Q: The target is a VbhA antitoxin domain-containing protein from Corynebacterium, possibly just one domain of it: MKLKVRRFTNAELRARQRDLRAKLTESLGVALPSDDVLKELAWSGGFTYEQRDIYDELRRVESLLGER

The starting binder is an antibody Fv: VH: QITLKESGPTLVKPTQTLTLTCTFSGFGPSSEYSLDSWIRQPPGKALEWLASIFGEVIKGYNPSLKSRLTVTKDTSKNQVVLTMTNMDPVDTATYYCARVERRSFAYWGQGTLVTVSS VL: DIQMTQSPSSLSTSVGDRVTITCRASQDIRKYLAWYQQKPGKAPKLLIYDATSLQSGVASRFSGSGSGTDFTFTISSLQPEDVATYFCQQNLTNQKTFGQGTKLEIK

In silico complex, binder last:
């Protein structure tokens, strides 16, 4: 039996993006800053382990949406 | 180049609240976009991270001390303030502020020894 | 928490000798490790960032290697001014955990 690989639609990816942004906001405890500020925070090493995992997944999802 | 300086009391009594201020001066990136931290070192012991703040609002605390710590930053004054409640003799240490560059503590203050005793 | 285990805890050797200090992380921290020098009564000084990169103004006899969980700090030829305590530190997370230090002395 051969497993089928399912592609995510843009709508599914945008739903995932919203969920990840909400999770990151909840974990940070403040309104999510701009994407450039988030990059600076990540670059400085200012995330907890959990926050970094959320942010890395968010960056992967945004890459698939064509947002760099 | 940035210079950091810690200021505050050097002697506190048990149960009192410690307030330390770190002041940044010189040329460098705006404190609005920097990660600034407090680290302590008991005499003869390892360094222990206490708290960090990015800009004015994104904060992190050492989980074992979180209930006792508050960190704030005023970016217009280039000041970072640490408050630590319920001081105890085991909290006697040199307290440093530091600024991160490339994920590492590239800039340190000279440190201030805080002694907690009756 | 990510624990950093440093060895040896102390080391006594001669001027001109090669010095090696190791640091082990309790989980994969990729390249996000720093090395610091601290002399008595002074703040730590950053020597190496990102495991292998020499901080500006640091002498070339200092070097770092490793990735993942196992890291090494080397002084190629010990000088008298290198007497200090050396610390590793993980930078993967904001907790930025330090090793316990290695006290380096000259015989």
């Amino acid at each position: 039996m051969k497993l089928k690989v399912r592609r995510f639609t843009n709508a599914e990816l945008r739903a995932r993006q919203r969920d990840l942004r909400a999770k990151l906001t909840e974990s940070l405890g403040v309104a999510l800053p701009s994407d450039d500020v988030l990059k600076e925070l990540a670059w400085s090493g200012g995330f907890t382990y959990e926050q970094r995992d959320i942010y890395d997944e968010l960056r992967r999802v945004e890459s698939l949406l064509g947002e760099r | 180049q940035i210079t950091l300086k810690e200021s505050g009391p050097t002697l506190v009594k048990p149960t009192q609240t410690l307030t330390l201020t770190c002041t940044f001066s010189g040329f460098g990136p705006s404190s609005e976009y920097s990660l600034d931290s407090w680290i302590r070192q008991p005499p003869g012991k390892a360094l222990e991270w206490l708290a960090s703040i990015f800009g004015e609002v994104i904060k992190g605390y050492n989980p074992s001390l979180k209930s006792r710590l508050t960190v704030t930053k005023d970016t217009s004054k280039n000041q970072v303030v640490l408050t630590m409640t319920n001081m105890d003799p085991v909290d006697t240490a040199t307290y440093y502020c530091a600024r991160v560059e490339r994920r590492s503590f590239a800039y340190w203050g000279q440190g201030t020894l805080v002694t907690v005793s009756s | 928490d990510i624990q950093m285990t440093q060895s040896p805890s102390s080391l006594s050797t001669s001027v001109g000798d090669r010095v090696t200090i190791t640091c082990r992380a309790s989980q994969d921290i990729r390249k996000y490790l720093a090395w610091y020098q601290q002399k008595p009564g002074k703040a730590p000084k950053l020597l190496i960032y990102d495991a292998t990169s020499l901080q500006s103004g640091v002498a070339s006899r200092f070097s770092g290697s490793g990735s993942g969980t196992d890291f090494t700090f080397t002084i190629s030829s010990l000088q008298p001014e290198d007497v200090a305590t050396y610390f590793c530190q993980q930078n993967l997370t904001n907790q930025k955990t330090f090793g316990q230090g290695t006290k380096l002395e000259i015989k």

Where do they meet?

A: Mainly at the target's Gly45–Thr48 loop and the helices on either side. The heavy chain covers target Val37, Leu41 and Ser44, while the light chain follows the loop to Tyr49 and Arg52. Numbering is sequential along each chain, not by an antibody scheme. All structures and binding effects here are computed, not measured.

Q: Light-chain Thr93, in CDR-L3, rests against target Tyr49. What happens with isoleucine in its place?

A: The modelled interface improves, and this mutant becomes the working design. Isoleucine also lies against Tyr49, and a wholly nonpolar side chain probably suits the aromatic ring better than threonine does.

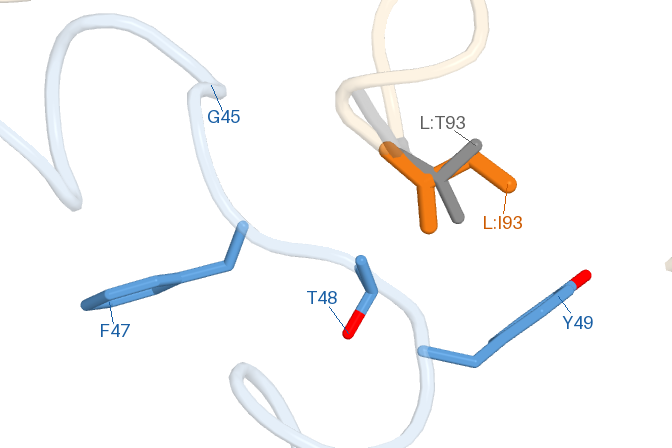
Isoleucine (orange) in place of light-chain Thr93 (gray), with target Gly45, Phe47, Thr48 and Tyr49 in blue. These views use one predicted model apiece and draw its polar contacts as dashes; the text goes by what most predictions agree on, which may be fewer bonds.

Q: Light-chain Arg30, in CDR-L1, sits near another positive charge, target Arg52. What about lysine in its place?

A: The modelled interface holds level, so arginine stays. Lysine forms a salt bridge with target Asp56 but remains close to Arg52, and the new pairing apparently adds little.

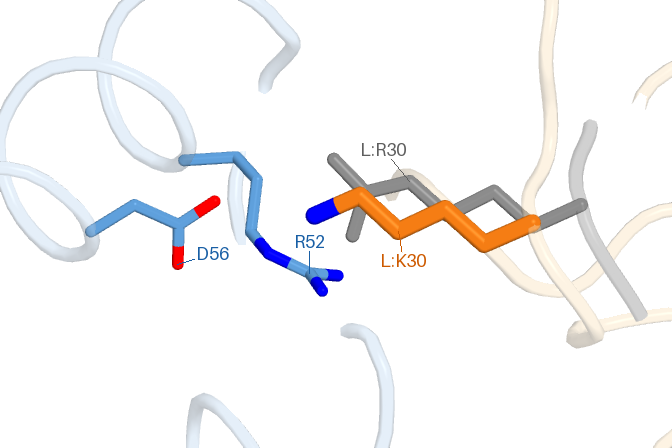
Lysine in place of light-chain Arg30, with target Arg52 and Asp56.

Q: And isoleucine in place of heavy-chain Leu35, which touches target Ser44 from CDR-H1?

A: With that swap the modelled interface deteriorates. Isoleucine still meets Ser44, and heavy-chain Arg103 gains a hydrogen bond to the target's Trp43 backbone, but heavy-chain Val100 loses its contact with Ser44. Branching nearer the backbone may disturb the local fit.

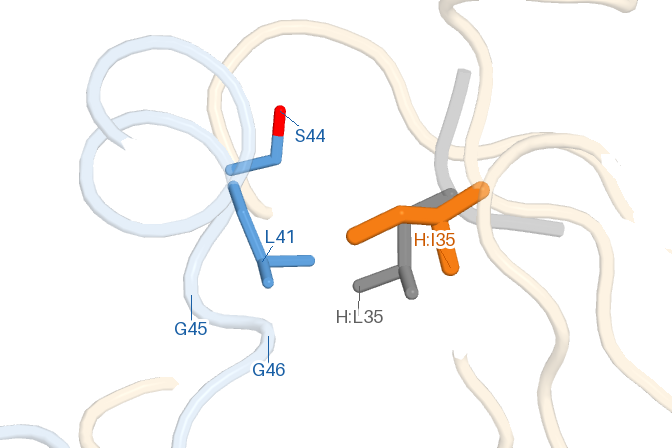
Isoleucine in place of heavy-chain Leu35, with target Leu41, Ser44, Gly45 and Gly46.

Q: What does glutamine do in place of light-chain Arg30, beside target Arg52?

A: It leaves the modelled interface about the same and is not kept. The like charges no longer meet, but glutamine only grazes Arg52. Together with the lysine mutant, this suggests that the repulsion costs little.

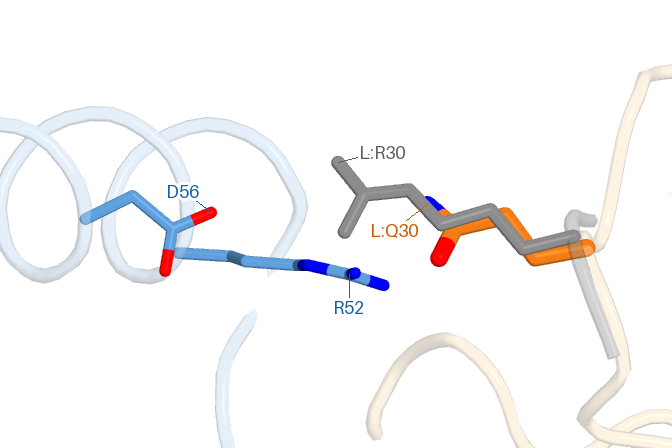
Glutamine in place of light-chain Arg30, with target Arg52 and Asp56.

Q: Light-chain Leu92, in CDR-L3, leans on target Tyr49 and Arg52. How does tyrosine fare in its place?

A: There is no clear change in the modelled interface, so leucine remains. Tyrosine keeps the Tyr49 contact and gives up Arg52, and its ring seems to offer no net advantage.

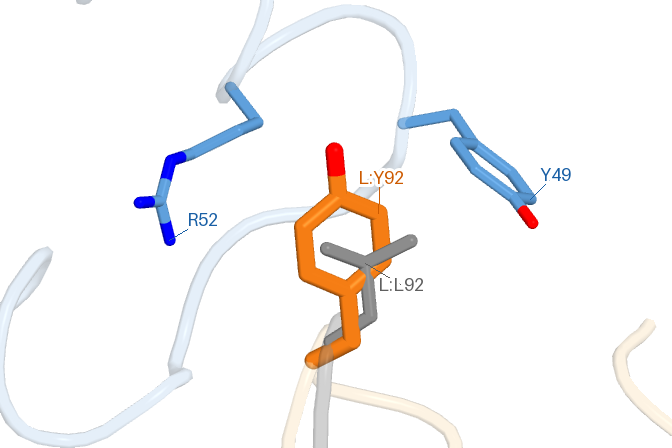
Tyrosine in place of light-chain Leu92, with target Tyr49 and Arg52.

Q: In the working design, heavy-chain Arg103 of CDR-H3 touches target Trp43 and lies near Arg52. What if isoleucine takes its place?

A: The modelled interface is much as before, and arginine stays. Isoleucine settles against target Trp43 and Ser44, while heavy-chain Arg102 also reaches Trp43. These contacts may make up for whatever Arg103 supplies in this design.

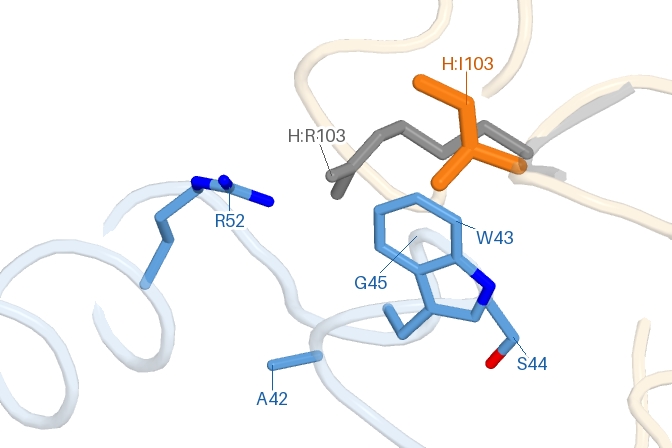
Isoleucine in place of heavy-chain Arg103, with target Ala42 through Gly45 and Arg52.

Q: What about methionine in place of light-chain Ile93, against target Tyr49?

A: The modelled interface neither improves nor deteriorates, so isoleucine is retained. Methionine also covers Tyr49, and heavy-chain Arg102 picks up target Trp43. Either nonpolar side chain appears to serve here.

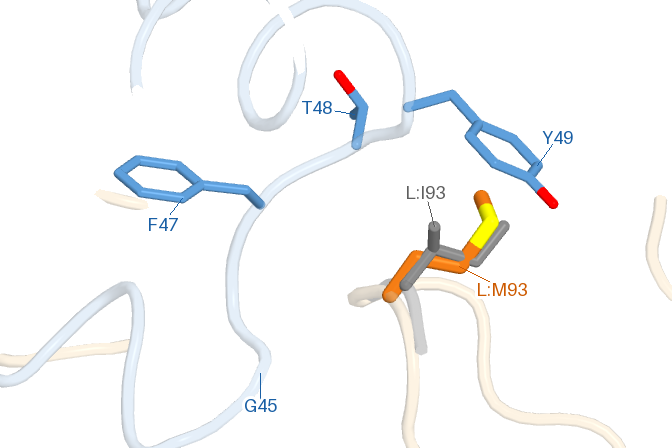
Methionine in place of light-chain Ile93, with target Gly45, Phe47, Thr48 and Tyr49.

Q: Heavy-chain Ile58, in CDR-H2, sits against target Leu41. What follows from alanine in its place?

A: The modelled interface deteriorates. Alanine still touches Leu41, but its methyl group probably buries less of that hydrophobic patch. Light-chain Gln27 also loses contact with target Tyr49, elsewhere in the site.

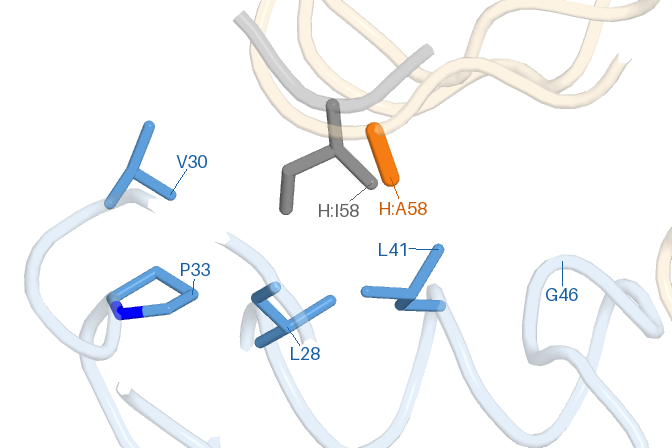
Alanine in place of heavy-chain Ile58, with target Leu28, Val30, Pro33 and Leu41.

Q: Light-chain Lys96, in CDR-L3, hydrogen-bonds to the backbone of target Gly45. And with arginine in its place?

A: The modelled interface improves, and the swap joins the working design. Arginine bonds to the backbone of target Ser44 as well as Gly45, and rests on Gly45. Its broad guanidinium group can span neighbouring carbonyl oxygens, which likely explains the gain. Nearby, heavy-chain Arg103 shifts from target Trp43 to Gly45, and heavy-chain Arg102 takes up Trp43.

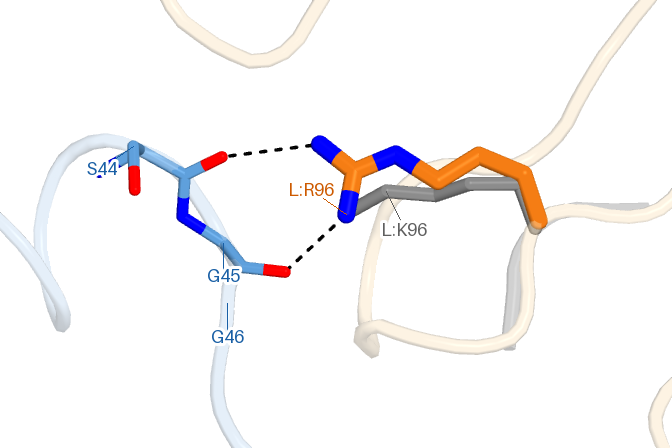
Arginine in place of light-chain Lys96, with target Ser44, Gly45 and Gly46.

Q: Light-chain Asn94, in CDR-L3, bonds backbone to backbone with target Gly45 and Phe47, and nestles against Gly46, Phe47 and Thr48. What does glycine do in its place?

A: In this mutant the modelled interface deteriorates. The backbone hydrogen bonds survive, but the packing against the loop disappears. Heavy-chain Arg102 also leaves target Trp43, and light-chain Leu92 leaves target Arg52. Glycine probably opens a gap and makes CDR-L3 more flexible.

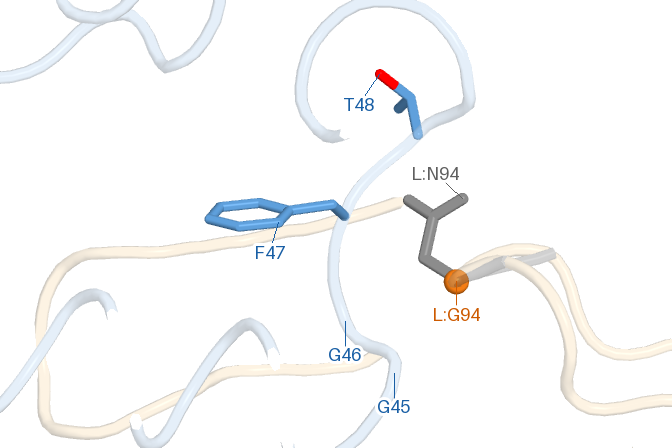
Glycine in place of light-chain Asn94, with target Gly45 through Thr48.

Q: And valine in place of light-chain Asn94, against that same loop?

A: The modelled interface improves, so valine enters the working design. It keeps asparagine's backbone bonds and packing partners, though heavy-chain Arg102 slips off target Trp43. The contacts alone don't explain the gain. A compact, branched, nonpolar side chain may steady the backbone and be easier to bury than an amide.

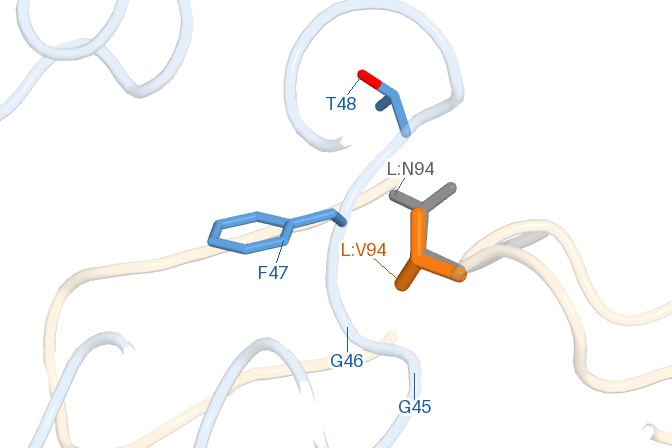
Valine in place of light-chain Asn94, with target Gly45 through Thr48.

Q: Heavy-chain Val100, in CDR-H3, touches target Ser44. How does tyrosine do in its place?

A: The modelled interface deteriorates sharply. Tyrosine still meets Ser44, but heavy-chain Arg103 loses its hydrogen bond to the target's Ala42 backbone and its contacts with Ser44 and Gly45. Light-chain Leu92 gains a backbone hydrogen bond to target Arg52, and light-chain Arg96 gains packing against target Gly45, without making up the loss. The bulky ring likely crowds Arg103 out of position.

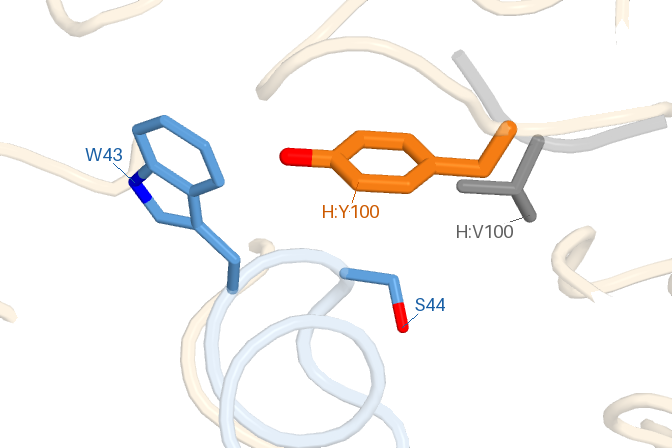
Tyrosine in place of heavy-chain Val100, with target Trp43 and Ser44.

Q: So heavy-chain Arg103 now bonds to the backbone of target Ala42 and lies along Ser44 and Gly45. What about leucine in its place?

A: That makes the modelled interface deteriorate greatly. Leucine keeps only the Ser44 contact, and its side chain cannot donate a hydrogen bond. Isoleucine is tolerated in an earlier working design where arginine lacks the Ala42 bond, so arginine may matter more now. The differing shapes of leucine and isoleucine could also contribute.

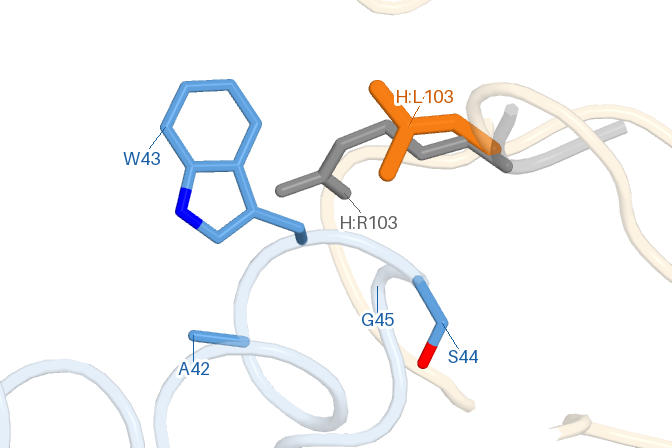
Leucine in place of heavy-chain Arg103, with target Ala42 through Gly45.

Q: What comes of isoleucine in place of light-chain Leu92, which meets target Tyr49 and Arg52?

A: Little changes in the modelled interface, and leucine stays. Like tyrosine, isoleucine holds Tyr49 and lets go of Arg52, suggesting that the Arg52 contact is dispensable.

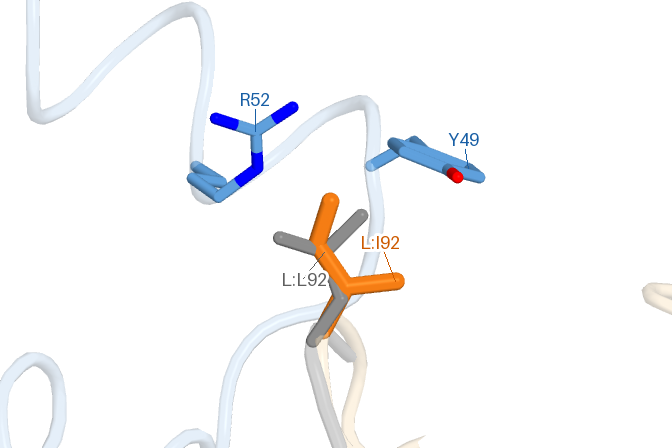
Isoleucine in place of light-chain Leu92, with target Tyr49 and Arg52.

Q: Light-chain Thr52, in CDR-L2, makes no lasting contact with the target. What about serine in its place?

A: The modelled interface is essentially unchanged, and threonine remains. Serine doesn't engage the target either, so the missing methyl group presumably has nothing to affect there.

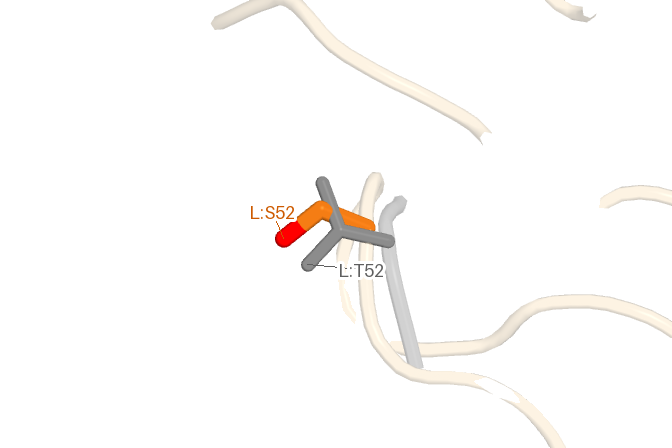
Serine in place of light-chain Thr52, with no target residue near enough to draw.

Q: Light-chain Gln27, in CDR-L1, lies against target Tyr49 and hydrogen-bonds to it. What if threonine takes its place?

A: The modelled interface holds steady, and the swap is not adopted. The shorter threonine loses the bond and just brushes Tyr49. That bond seems to be worth little, perhaps because water can replace it.

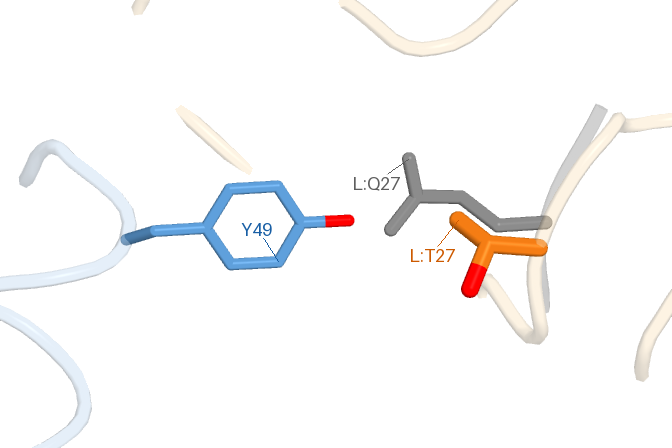
Threonine in place of light-chain Gln27, with target Tyr49.

Q: Light-chain Val94 pairs with the backbone of target Gly45 and Phe47 and touches Gly46 through Thr48. How does tyrosine fare in its place?

A: Here the modelled interface deteriorates severely. The same bonds and packing partners remain, so the contacts don't account for it. Given the glycine, asparagine and valine results, a plausible reading is that this spot needs a side chain but fits a large ring only with strain.

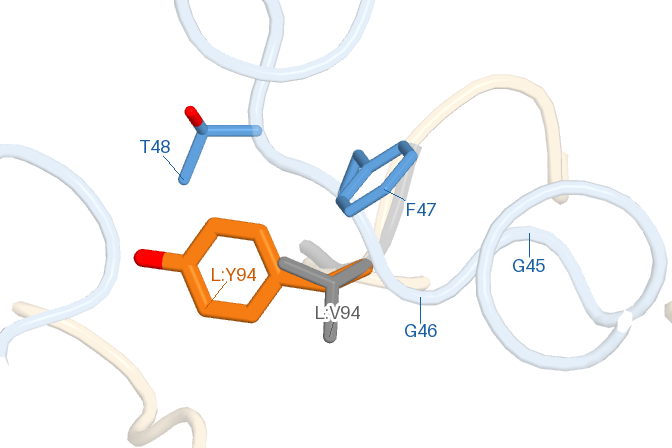
Tyrosine in place of light-chain Val94, with target Gly45 through Thr48.

Q: And asparagine in place of light-chain Asp28, which skims target Tyr49 from CDR-L1?

A: The modelled interface stays about where it is, and aspartate is kept. Asparagine touches Tyr49 just as lightly, so the charge here appears unimportant.

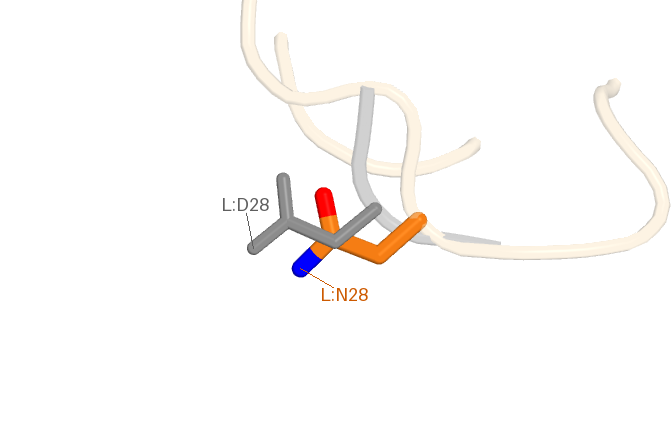
Asparagine in place of light-chain Asp28, with no target residue near enough to draw.

Q: Which design comes out best overall?

A: The one with isoleucine in place of Thr93, valine in place of Asn94 and arginine in place of Lys96, all in the light chain: VH: QITLKESGPTLVKPTQTLTLTCTFSGFGPSSEYSLDSWIRQPPGKALEWLASIFGEVIKGYNPSLKSRLTVTKDTSKNQVVLTMTNMDPVDTATYYCARVERRSFAYWGQGTLVTVSS VL: DIQMTQSPSSLSTSVGDRVTITCRASQDIRKYLAWYQQKPGKAPKLLIYDATSLQSGVASRFSGSGSGTDFTFTISSLQPEDVATYFCQQNLIVQRTFGQGTKLEIK

Its modelled interface improves greatly on the starting one and is predicted with confidence.

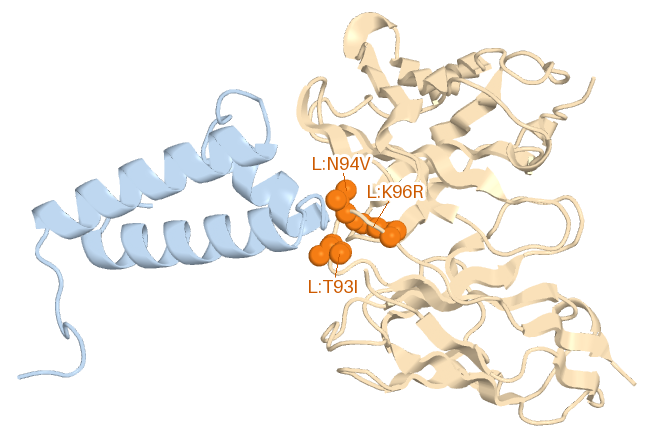
The final complex, with the target pale blue, the binder pale orange and light-chain Ile93, Val94 and Arg96 as orange spheres.

Q: What does this target want from a binder?

A: The predictions favor a close fit to the target's backbone from Ala42 to Phe47, with nonpolar cover on either side. Light-chain position 94 pairs with that backbone and does best with compact valine. Arginines at light-chain 96 and heavy-chain 103 donate hydrogen bonds to it. On one flank, target Tyr49 prefers isoleucine or methionine at light-chain 93. On the other, target Leu41 is covered by heavy-chain Ile58 and Phe54, though the latter is untested.

The predictions disfavor trimming light-chain 94 to glycine or heavy-chain 58 to alanine, and putting bulky tyrosine at light-chain 94 or heavy-chain 100. They also argue against isoleucine at heavy-chain 35 and leucine at heavy-chain 103. The swaps at light-chain 27, 28, 30, 52 and 92 make little difference, even when they add a salt bridge or remove a hydrogen bond, so fit around the target's loop appears to matter more than polar contacts at the rim.